This site poses a problem of mixed chemistry: a binder must cover aromatic and aliphatic side chains on short strands while accommodating the lysines and acidic residues around them. The target is a C-C motif chemokine 17-like protein from Unidentata, and the binder is a nanobody with three binding loops, CDR1 to CDR3.

Target sequence: MASLKTTLLMALILAVFYQQIEATCVTCPKECCFDVKKGLPIPRRNLDFYYKTSSECHLKAVVLVNKKGIPICANPQMSWVKKAMTVLPHKMNSS

Starting nanobody: QVQLQESGGGLVQPGGSLRLSCAASGSFLFIIREGWYRQAPGKQREQVATISSSGFTDYADSVKGRFTISRDNAKNTVYLQMNSLKPEDTAVYYCNALYVTRSGRRYNSWGQGTQVTVSS

In silico complex, binder last:
């Protein structure tokens, strides 16, 4: 019979493995988002523009670029992100 | 893809000045950020100066007040004006650009590097 420690270790290993699979896209382009910003909204005055990730990317995120030129992956379903997208330039559509 | 070409490196005495240029060519939709990095022998590559598409500049503490980054958007060229050069500024200087293609893919491109040597 498997020991309680062996059973718990296998369950932990499987849980960690599932988390890695969900966070990783084996065939995704290298420049895709793999997670989105958590925590408080970014003030719009600190943001410059946004663009959408490639359609080949598994995670359908938007990239908010701040005034310092730092790209930030964001969940387009969050209300503060939707609001930002209504007022910021969309580089892909403005060209 | 974007190709970066540095120029302007060379040998200079302490206290002297050089101006590095980085010309960008190739296909991109827009540039997010550009910058200059340097690597001295036996050391890791370090950021020297960056400029964002909004014009925000950031400098390493060791070069503040001596170096100035600027961009000519018409020429797709970024400059690094280096004044009051010191022997510790001796390094290979690399240009870097973070850009996005029409497909929405984000890339970093690096130049080949230009040698700056400051010695008496």
């Amino acid at each position: 019979m498997a020991s309680l420690k062996t059973t718990l270790l296998m369950a932990l290993i499987l849980a960690v493995f599932y988390q890695q699979i969900e966070a990783t896209c084996v065939t995704c382009p290298k420049e895709c988002c793999f997670d989105v910003k958590k925590g408080l909204p970014i003030p719009r005055r600190n943001l410059d523009f946004y663009y959408k990730t490639s359609s080949e990317c598994h995670l359908k995120a938007v990239v908010l670029v701040n005034k310092k030129g730092i790209p930030i992956c964001a969940n387009p379903q969050m209300s503060w992100v939707k609001k930002a997208m209504t007022v910021l330039p969309h580089k892909m559509n403005s060209s | 893809q974007v190709q970066l070409q540095e120029s302007g490196g060379g040998l200079v005495q302490p206290g002297g000045s050089l101006r590095l240029s980085c010309a960008a060519s190739g296909s991109f939709l827009f540039i997010i950020r550009e910058g200059w990095y340097r690597q001295a022998p036996g050391k890791q590559r370090e950021q020297v100066a960056t400029i964002s598409s909004s014009g925000f500049t950031d400098y390493a503490d060791s070069v503040k007040g001596r170096f100035t980054i600027s961009r000519d958007n018409a020429k797709n060229t970024v400059y690094l004006q280096m004044n009051s050069l010191k022997p510790e500024d001796t390094a290979v200087y690399y240009c870097n650009a973070l850009y996005v293609t029409r497909s929405g893919r984000r890339y970093n491109s690096w130049g080949q590097g230009t040698q700056v040597t400051v010695s008496s």

Every structure here, and every gain, loss or tie, is a computed estimate rather than a measurement. Numbering runs sequentially along each chain, not by an antibody scheme. Mutations are always in the nanobody, and each design is compared with the reference, the best so far, initially the starting sequence.

## Design 1

Does F56N/R102G help or hurt?

Result: It is predicted to hurt, and no reliable pose emerges. In CDR2, F56 lies against target K68, while R102 in CDR3 only grazes the target. Asparagine may be a poor replacement for a ring that covers lysine's hydrocarbon stem.

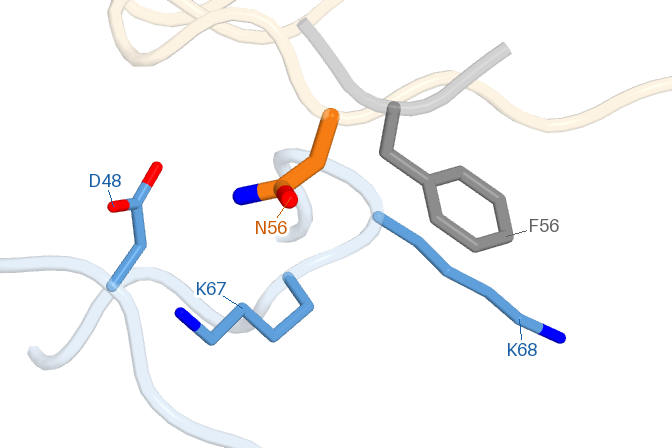
F56N near target D48, K67 and K68, with the old side chain gray, the new one orange and target residues blue. Dashes in these pictures mark polar contacts in a single prediction; only those that persist from model to model count as bonds in the text.

## Design 2

Is complex formation favoured or disfavoured by R33E/T101N?

Result: Strongly disfavoured in the model, with the pose uncertain. R33 in CDR1 hydrogen-bonds to the backbone of target G69, whereas T101 is peripheral. Glutamate reverses the charge and cannot donate that bond, a plausible cause.

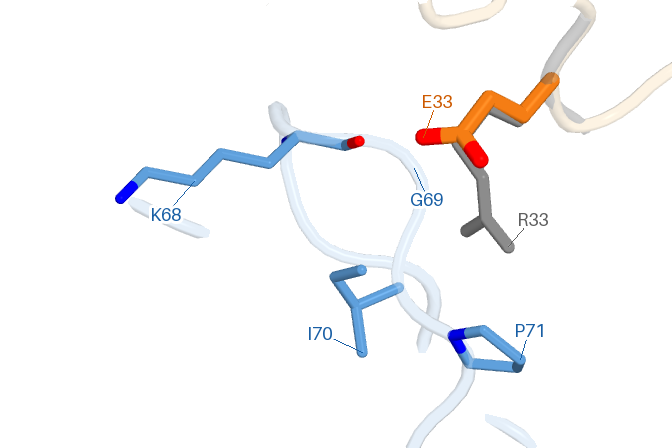
R33E overlaid on the reference pose, near target K68, G69 and P71.

## Design 3

Does R33S/V100T improve binding?

Result: No, a large regression is predicted, without a dependable pose. Serine is probably too short to reach target G69, and threonine puts a hydroxyl where V100 in CDR3 rests on target Y51. Either could be costly.

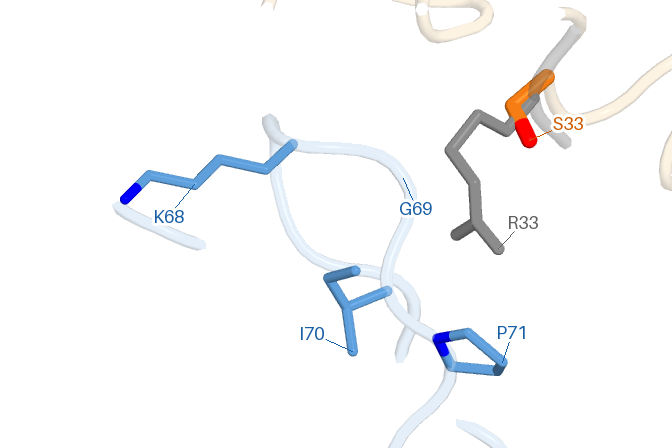
R33S overlaid on the reference pose, near target G69 and I70.

## Design 4

Will the target be bound less tightly after S53K/S103A?

Result: Yes, less tightly by prediction, and the placement is unresolved. S53 in CDR2 hydrogen-bonds to target D48, while S103 makes only glancing contact. Lysine could in principle pair with aspartate, but its length may not suit this gap.

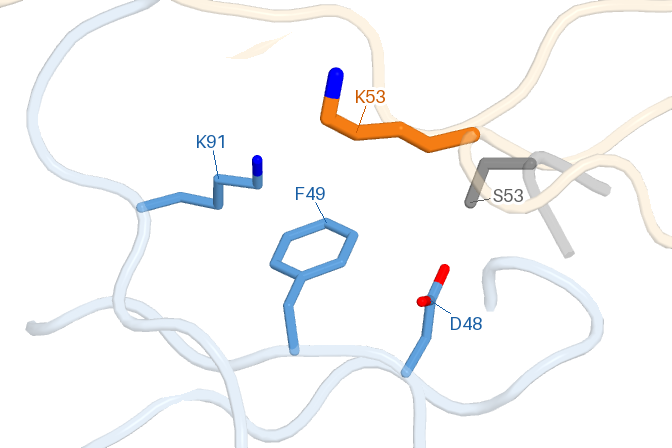
S53K near target D48, F49 and K91.

## Design 5

Does S52Y/S54Y help or hurt?

Result: It hurts badly in the model, leaving no trustworthy pose. Both CDR2 serines hydrogen-bond to the backbone of target K67. Such close approach probably leaves no room for two large rings.

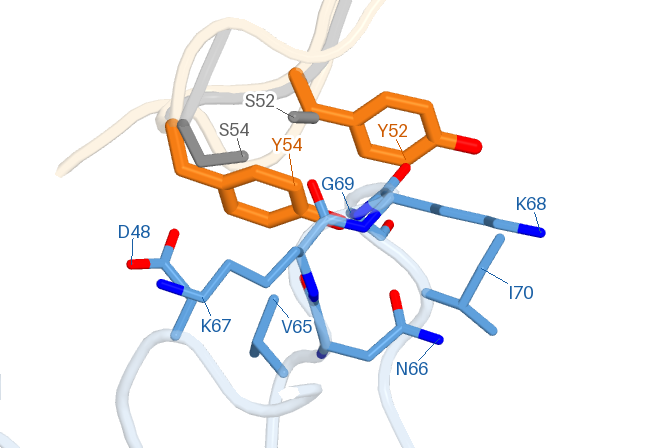
S52Y/S54Y overlaid on the reference pose, near target K67, K68 and G69.

## Design 6

Is the complex favoured or disfavoured by F30Y/S52V?

Result: Heavily disfavoured, the calculation suggests, with no settled pose. F30 in CDR1 nestles against target F49, Y51 and K91, where an added hydroxyl may be hard to bury. Branched valine may also crowd the spot S52 occupies beside target K68.

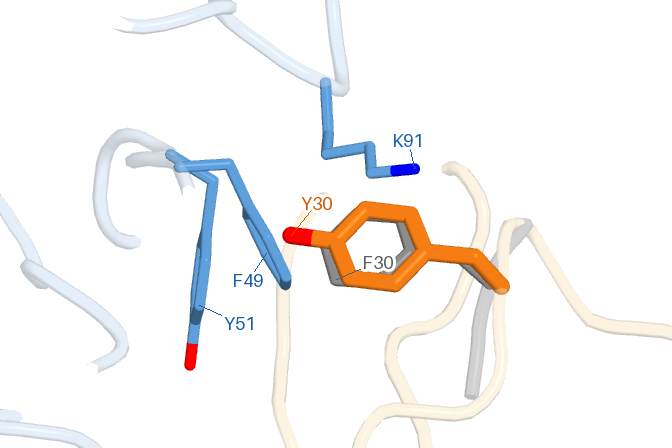
F30Y overlaid on the reference pose, near target F49, Y51 and K91.

## Design 7

Is V100P/G104R an improvement?

Result: No, a predicted regression, with an uncertain pose. V100 contacts target Y51, and G104 skims the target from Y51 to S54. Proline restricts the backbone and arginine adds bulk and charge, so either might disturb CDR3.

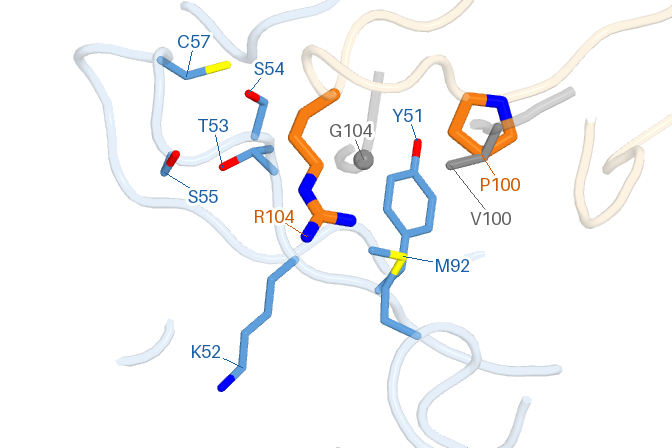
V100P/G104R overlaid on the reference pose, near target Y51, T53 and S54.

## Design 8

Will binding be looser after L29F/R33W?

Result: Yes, much looser by prediction, and the pose is unreliable. L29 in CDR1 leans on target M92, and phenylalanine needs more space there. Tryptophan can donate a hydrogen bond, but probably lacks arginine's flexible reach toward target G69.

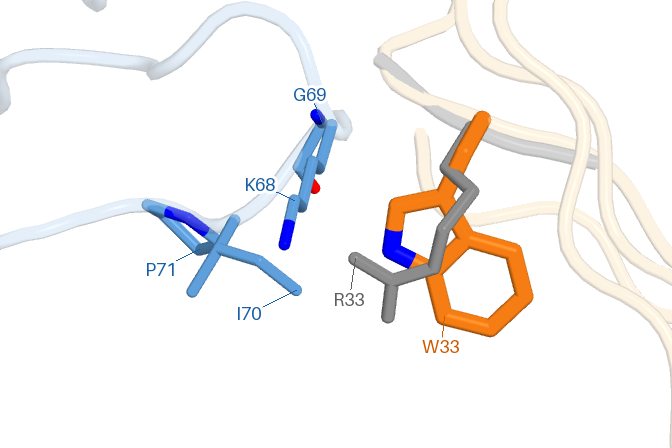
R33W overlaid on the reference pose, near target G69, I70 and P71.

## Design 9

Does R33L/S52M help or hurt?

Result: It is computed to hurt severely, with no clear placement. Neither new side chain can keep the original hydrogen bonds to the target backbone at G69 and K67. Every R33 replacement so far fares badly, though always alongside another mutation.

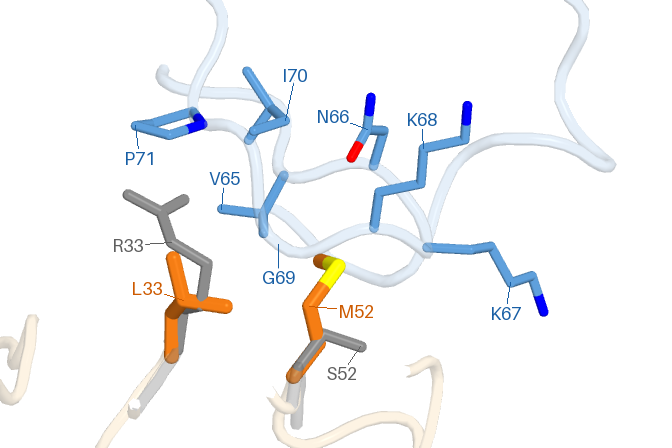
R33L/S52M overlaid on the reference pose, near target K67, K68 and G69.

## Design 10

Is association favoured or disfavoured by F30S/I32Y?

Result: Strongly disfavoured in the prediction, which finds no convincing pose. Serine removes the ring that meets target F49 and Y51, while tyrosine may overfill the place where I32 touches target V65 and G69.

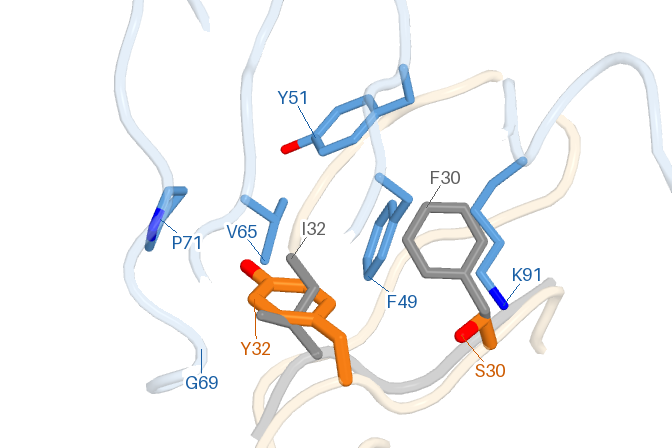
F30S/I32Y overlaid on the reference pose, near target F49, Y51 and V65.

## Design 11

Does L29A/F56Y improve binding?

Result: Yes, a predicted improvement, and this becomes the reference. A29 largely gives up leucine's contact with target M92, Y56 keeps a ring against target K68, and binder R102 now reaches target S95. Tyrosine may suit an exposed lysine by combining a flat face with a polar tip, but neither mutation is tested alone.

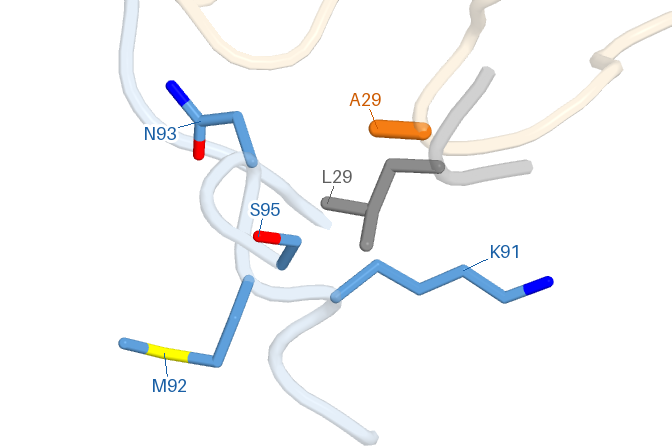
L29A near target K91, M92 and N93.

## Design 12

Will the target be held less tightly after I32L/Y56D?

Result: Yes, less tightly in the model. L32 keeps target V65 but trades G69 for F49, and D56 forms a salt bridge with target K68. Elsewhere, binder R105 loses its salt bridge to target E56, and R102 leaves target S95. An exposed charge pair may not repay the loss of a ring.

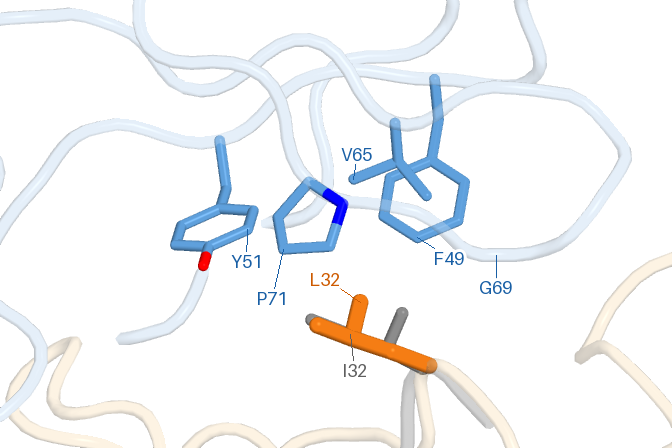
I32L near target F49, V65 and G69.

## Design 13

Does R102N/G104Y help or hurt?

Result: Neither; predicted binding is about the same, so the reference stays. N102 gives up target S95, Y104 settles against target S54 and N93, and binder R105 gains a salt bridge to target E31. New contacts need not bring a net gain.

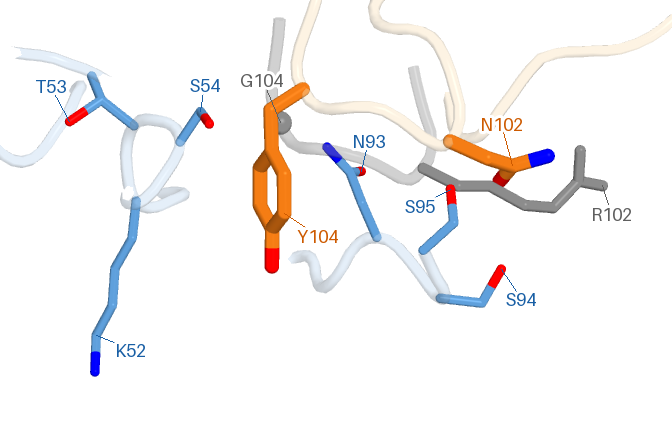
R102N/G104Y near target S54, N93 and S95.

## Design 14

Is complex formation favoured or disfavoured by S52A/Y107I?

Result: Favoured, according to the model, and both mutations are carried forward. A52 loses the hydrogen bond to target K67 but still touches K68. Position 107 in CDR3 shifts its faint contact from target E31 to T27, and R102 leaves target S95. These contacts do not explain the gain, but they suggest that smallness matters more than a hydroxyl at 52.

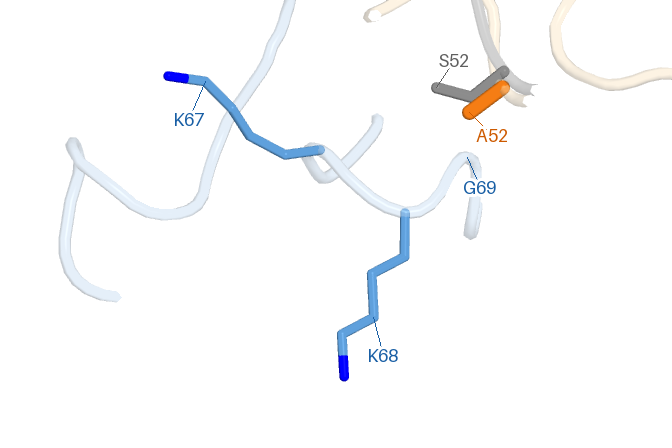
S52A near target K67, K68 and G69.

## Design 15

Is V100A/I107G an improvement?

Result: No, a computed regression. A100 still meets target Y51, though with less hydrocarbon to offer, and G107 has no stable contact. Thinner packing or a floppier CDR3 could be responsible.

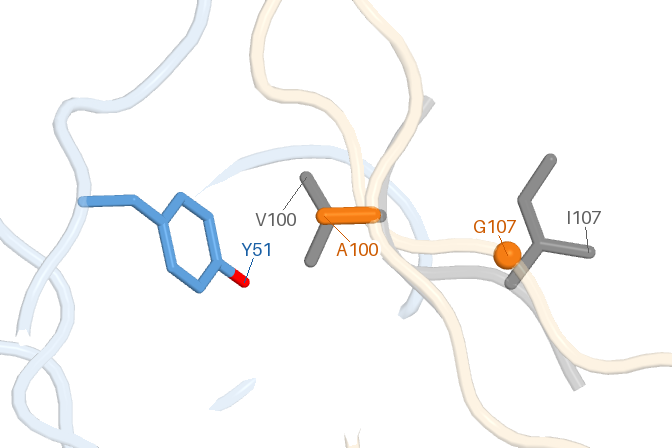
V100A/I107G near target Y51, with the old binder overlaid on the new pose.

## Design 16

Will binding be looser after Y56R/I107F?

Result: Yes, far looser by prediction, and the nanobody adopts a different pose. Neither new residue keeps a lasting contact. Arginine would replace the ring on target K68 with a like charge, so repulsion may contribute.

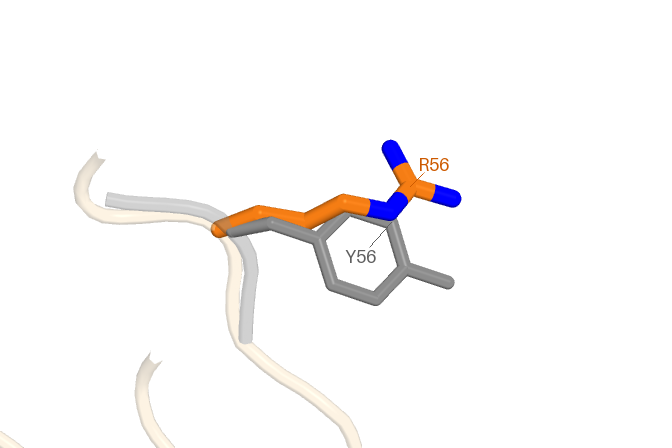
Y56R, with the old binder overlaid on the new pose and no target residue close enough to draw.

## Design 17

Does I32M/A52V help or hurt?

Result: It is predicted to hurt greatly, and the pose is in doubt. Methionine may fit less snugly than I32 against target Y51, V65 and G69. Valine at 52 again accompanies a large loss, consistent with limited space beside target K68.

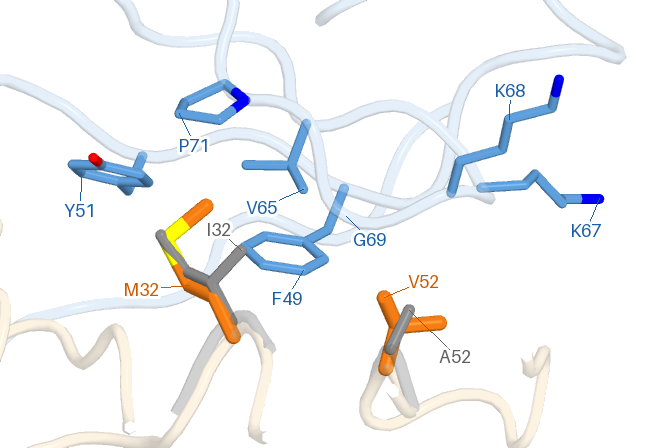
I32M/A52V overlaid on the reference pose, near target Y51, V65 and K68.

## Design 18

Is the complex favoured or disfavoured by G104V/R106H?

Result: Disfavoured in the calculation. V104 adds packing on target Y51, T53 and S54. In CDR3, H106 keeps arginine's hydrogen bond to target Y51 and contact with P71, but exchanges its bonds to E31 for packing on P29 and K30. Binder I32 also loses target V65, so the loop changes may unsettle the central fit.

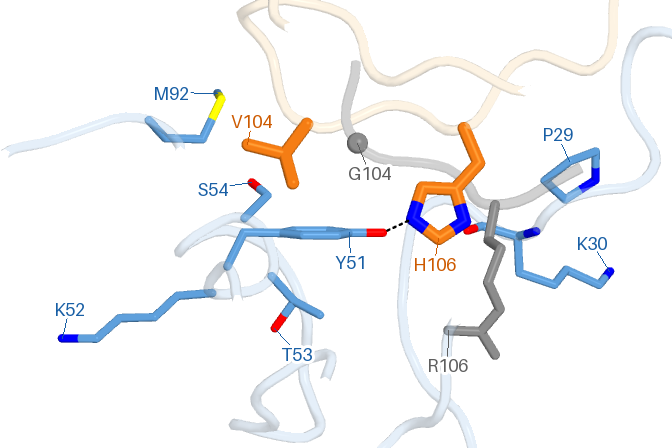
G104V/R106H near target P29, Y51 and S54.

## Design 19

Does T101D/R106L improve binding?

Result: Yes, a predicted improvement, making this the reference. D101, like threonine, only brushes target N93. L106 gives up the salt bridge to target E31 and the hydrogen bond to Y51, but lies against P29, E31 and P71 and bonds to E31 backbone to backbone.

Binder R102 and S103 gain backbone hydrogen bonds to target N93, and I107 meets E31, while S53 loses its bond to D48. Leucine may suit the two prolines and let CDR3 seat better, although D101 could share the credit.

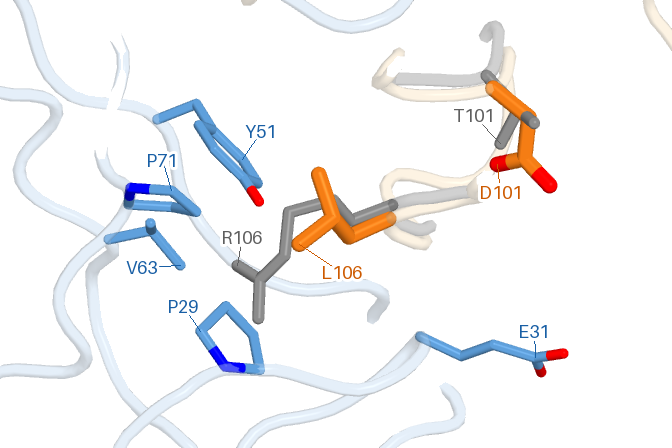
T101D/R106L near target P29, E31 and P71.

## What this target wants

Design 19 is the best overall, carrying L29A/S52A/F56Y/T101D/R106L/Y107I. It is predicted to bind far better than the starting nanobody, with a confidently modelled interface.

Final nanobody: QVQLQESGGGLVQPGGSLRLSCAASGSFAFIIREGWYRQAPGKQREQVATIASSGYTDYADSVKGRFTISRDNAKNTVYLQMNSLKPEDTAVYYCNALYVDRSGRLINSWGQGTQVTVSS

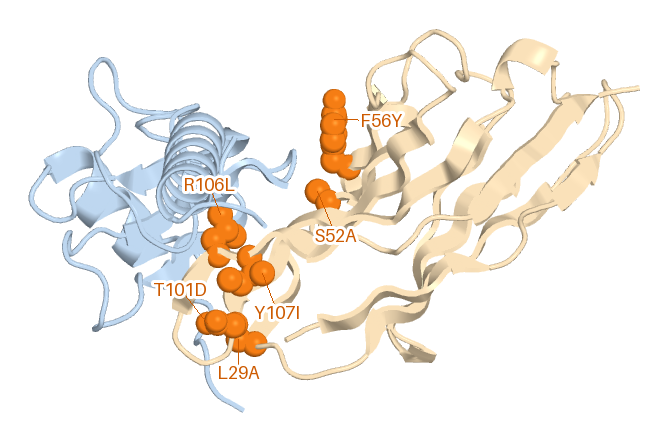
The final complex, with the target pale blue, the binder pale orange and side chains that differ from the start as orange spheres.

The predictions favour a hydrophobic core of binder F30, I32, L98 and V100 over target F49, Y51, V65 and P71, with R33 reaching the backbone of target G69. In CDR2, they favour a small residue at 52, serine at 54 to bond with target K67, and an aromatic ring at 56 against target K68. In CDR3, they favour leucine at 106 by the target's prolines, R105 paired with target E31 and E56, and backbone hydrogen bonds to target E31, S54 and N93.

They argue against replacing R33, reshaping the core at 30, 32 or 100, enlarging 52 or putting a charge at 56. Because the mutations come in pairs, each of these preferences is an inference about a single position.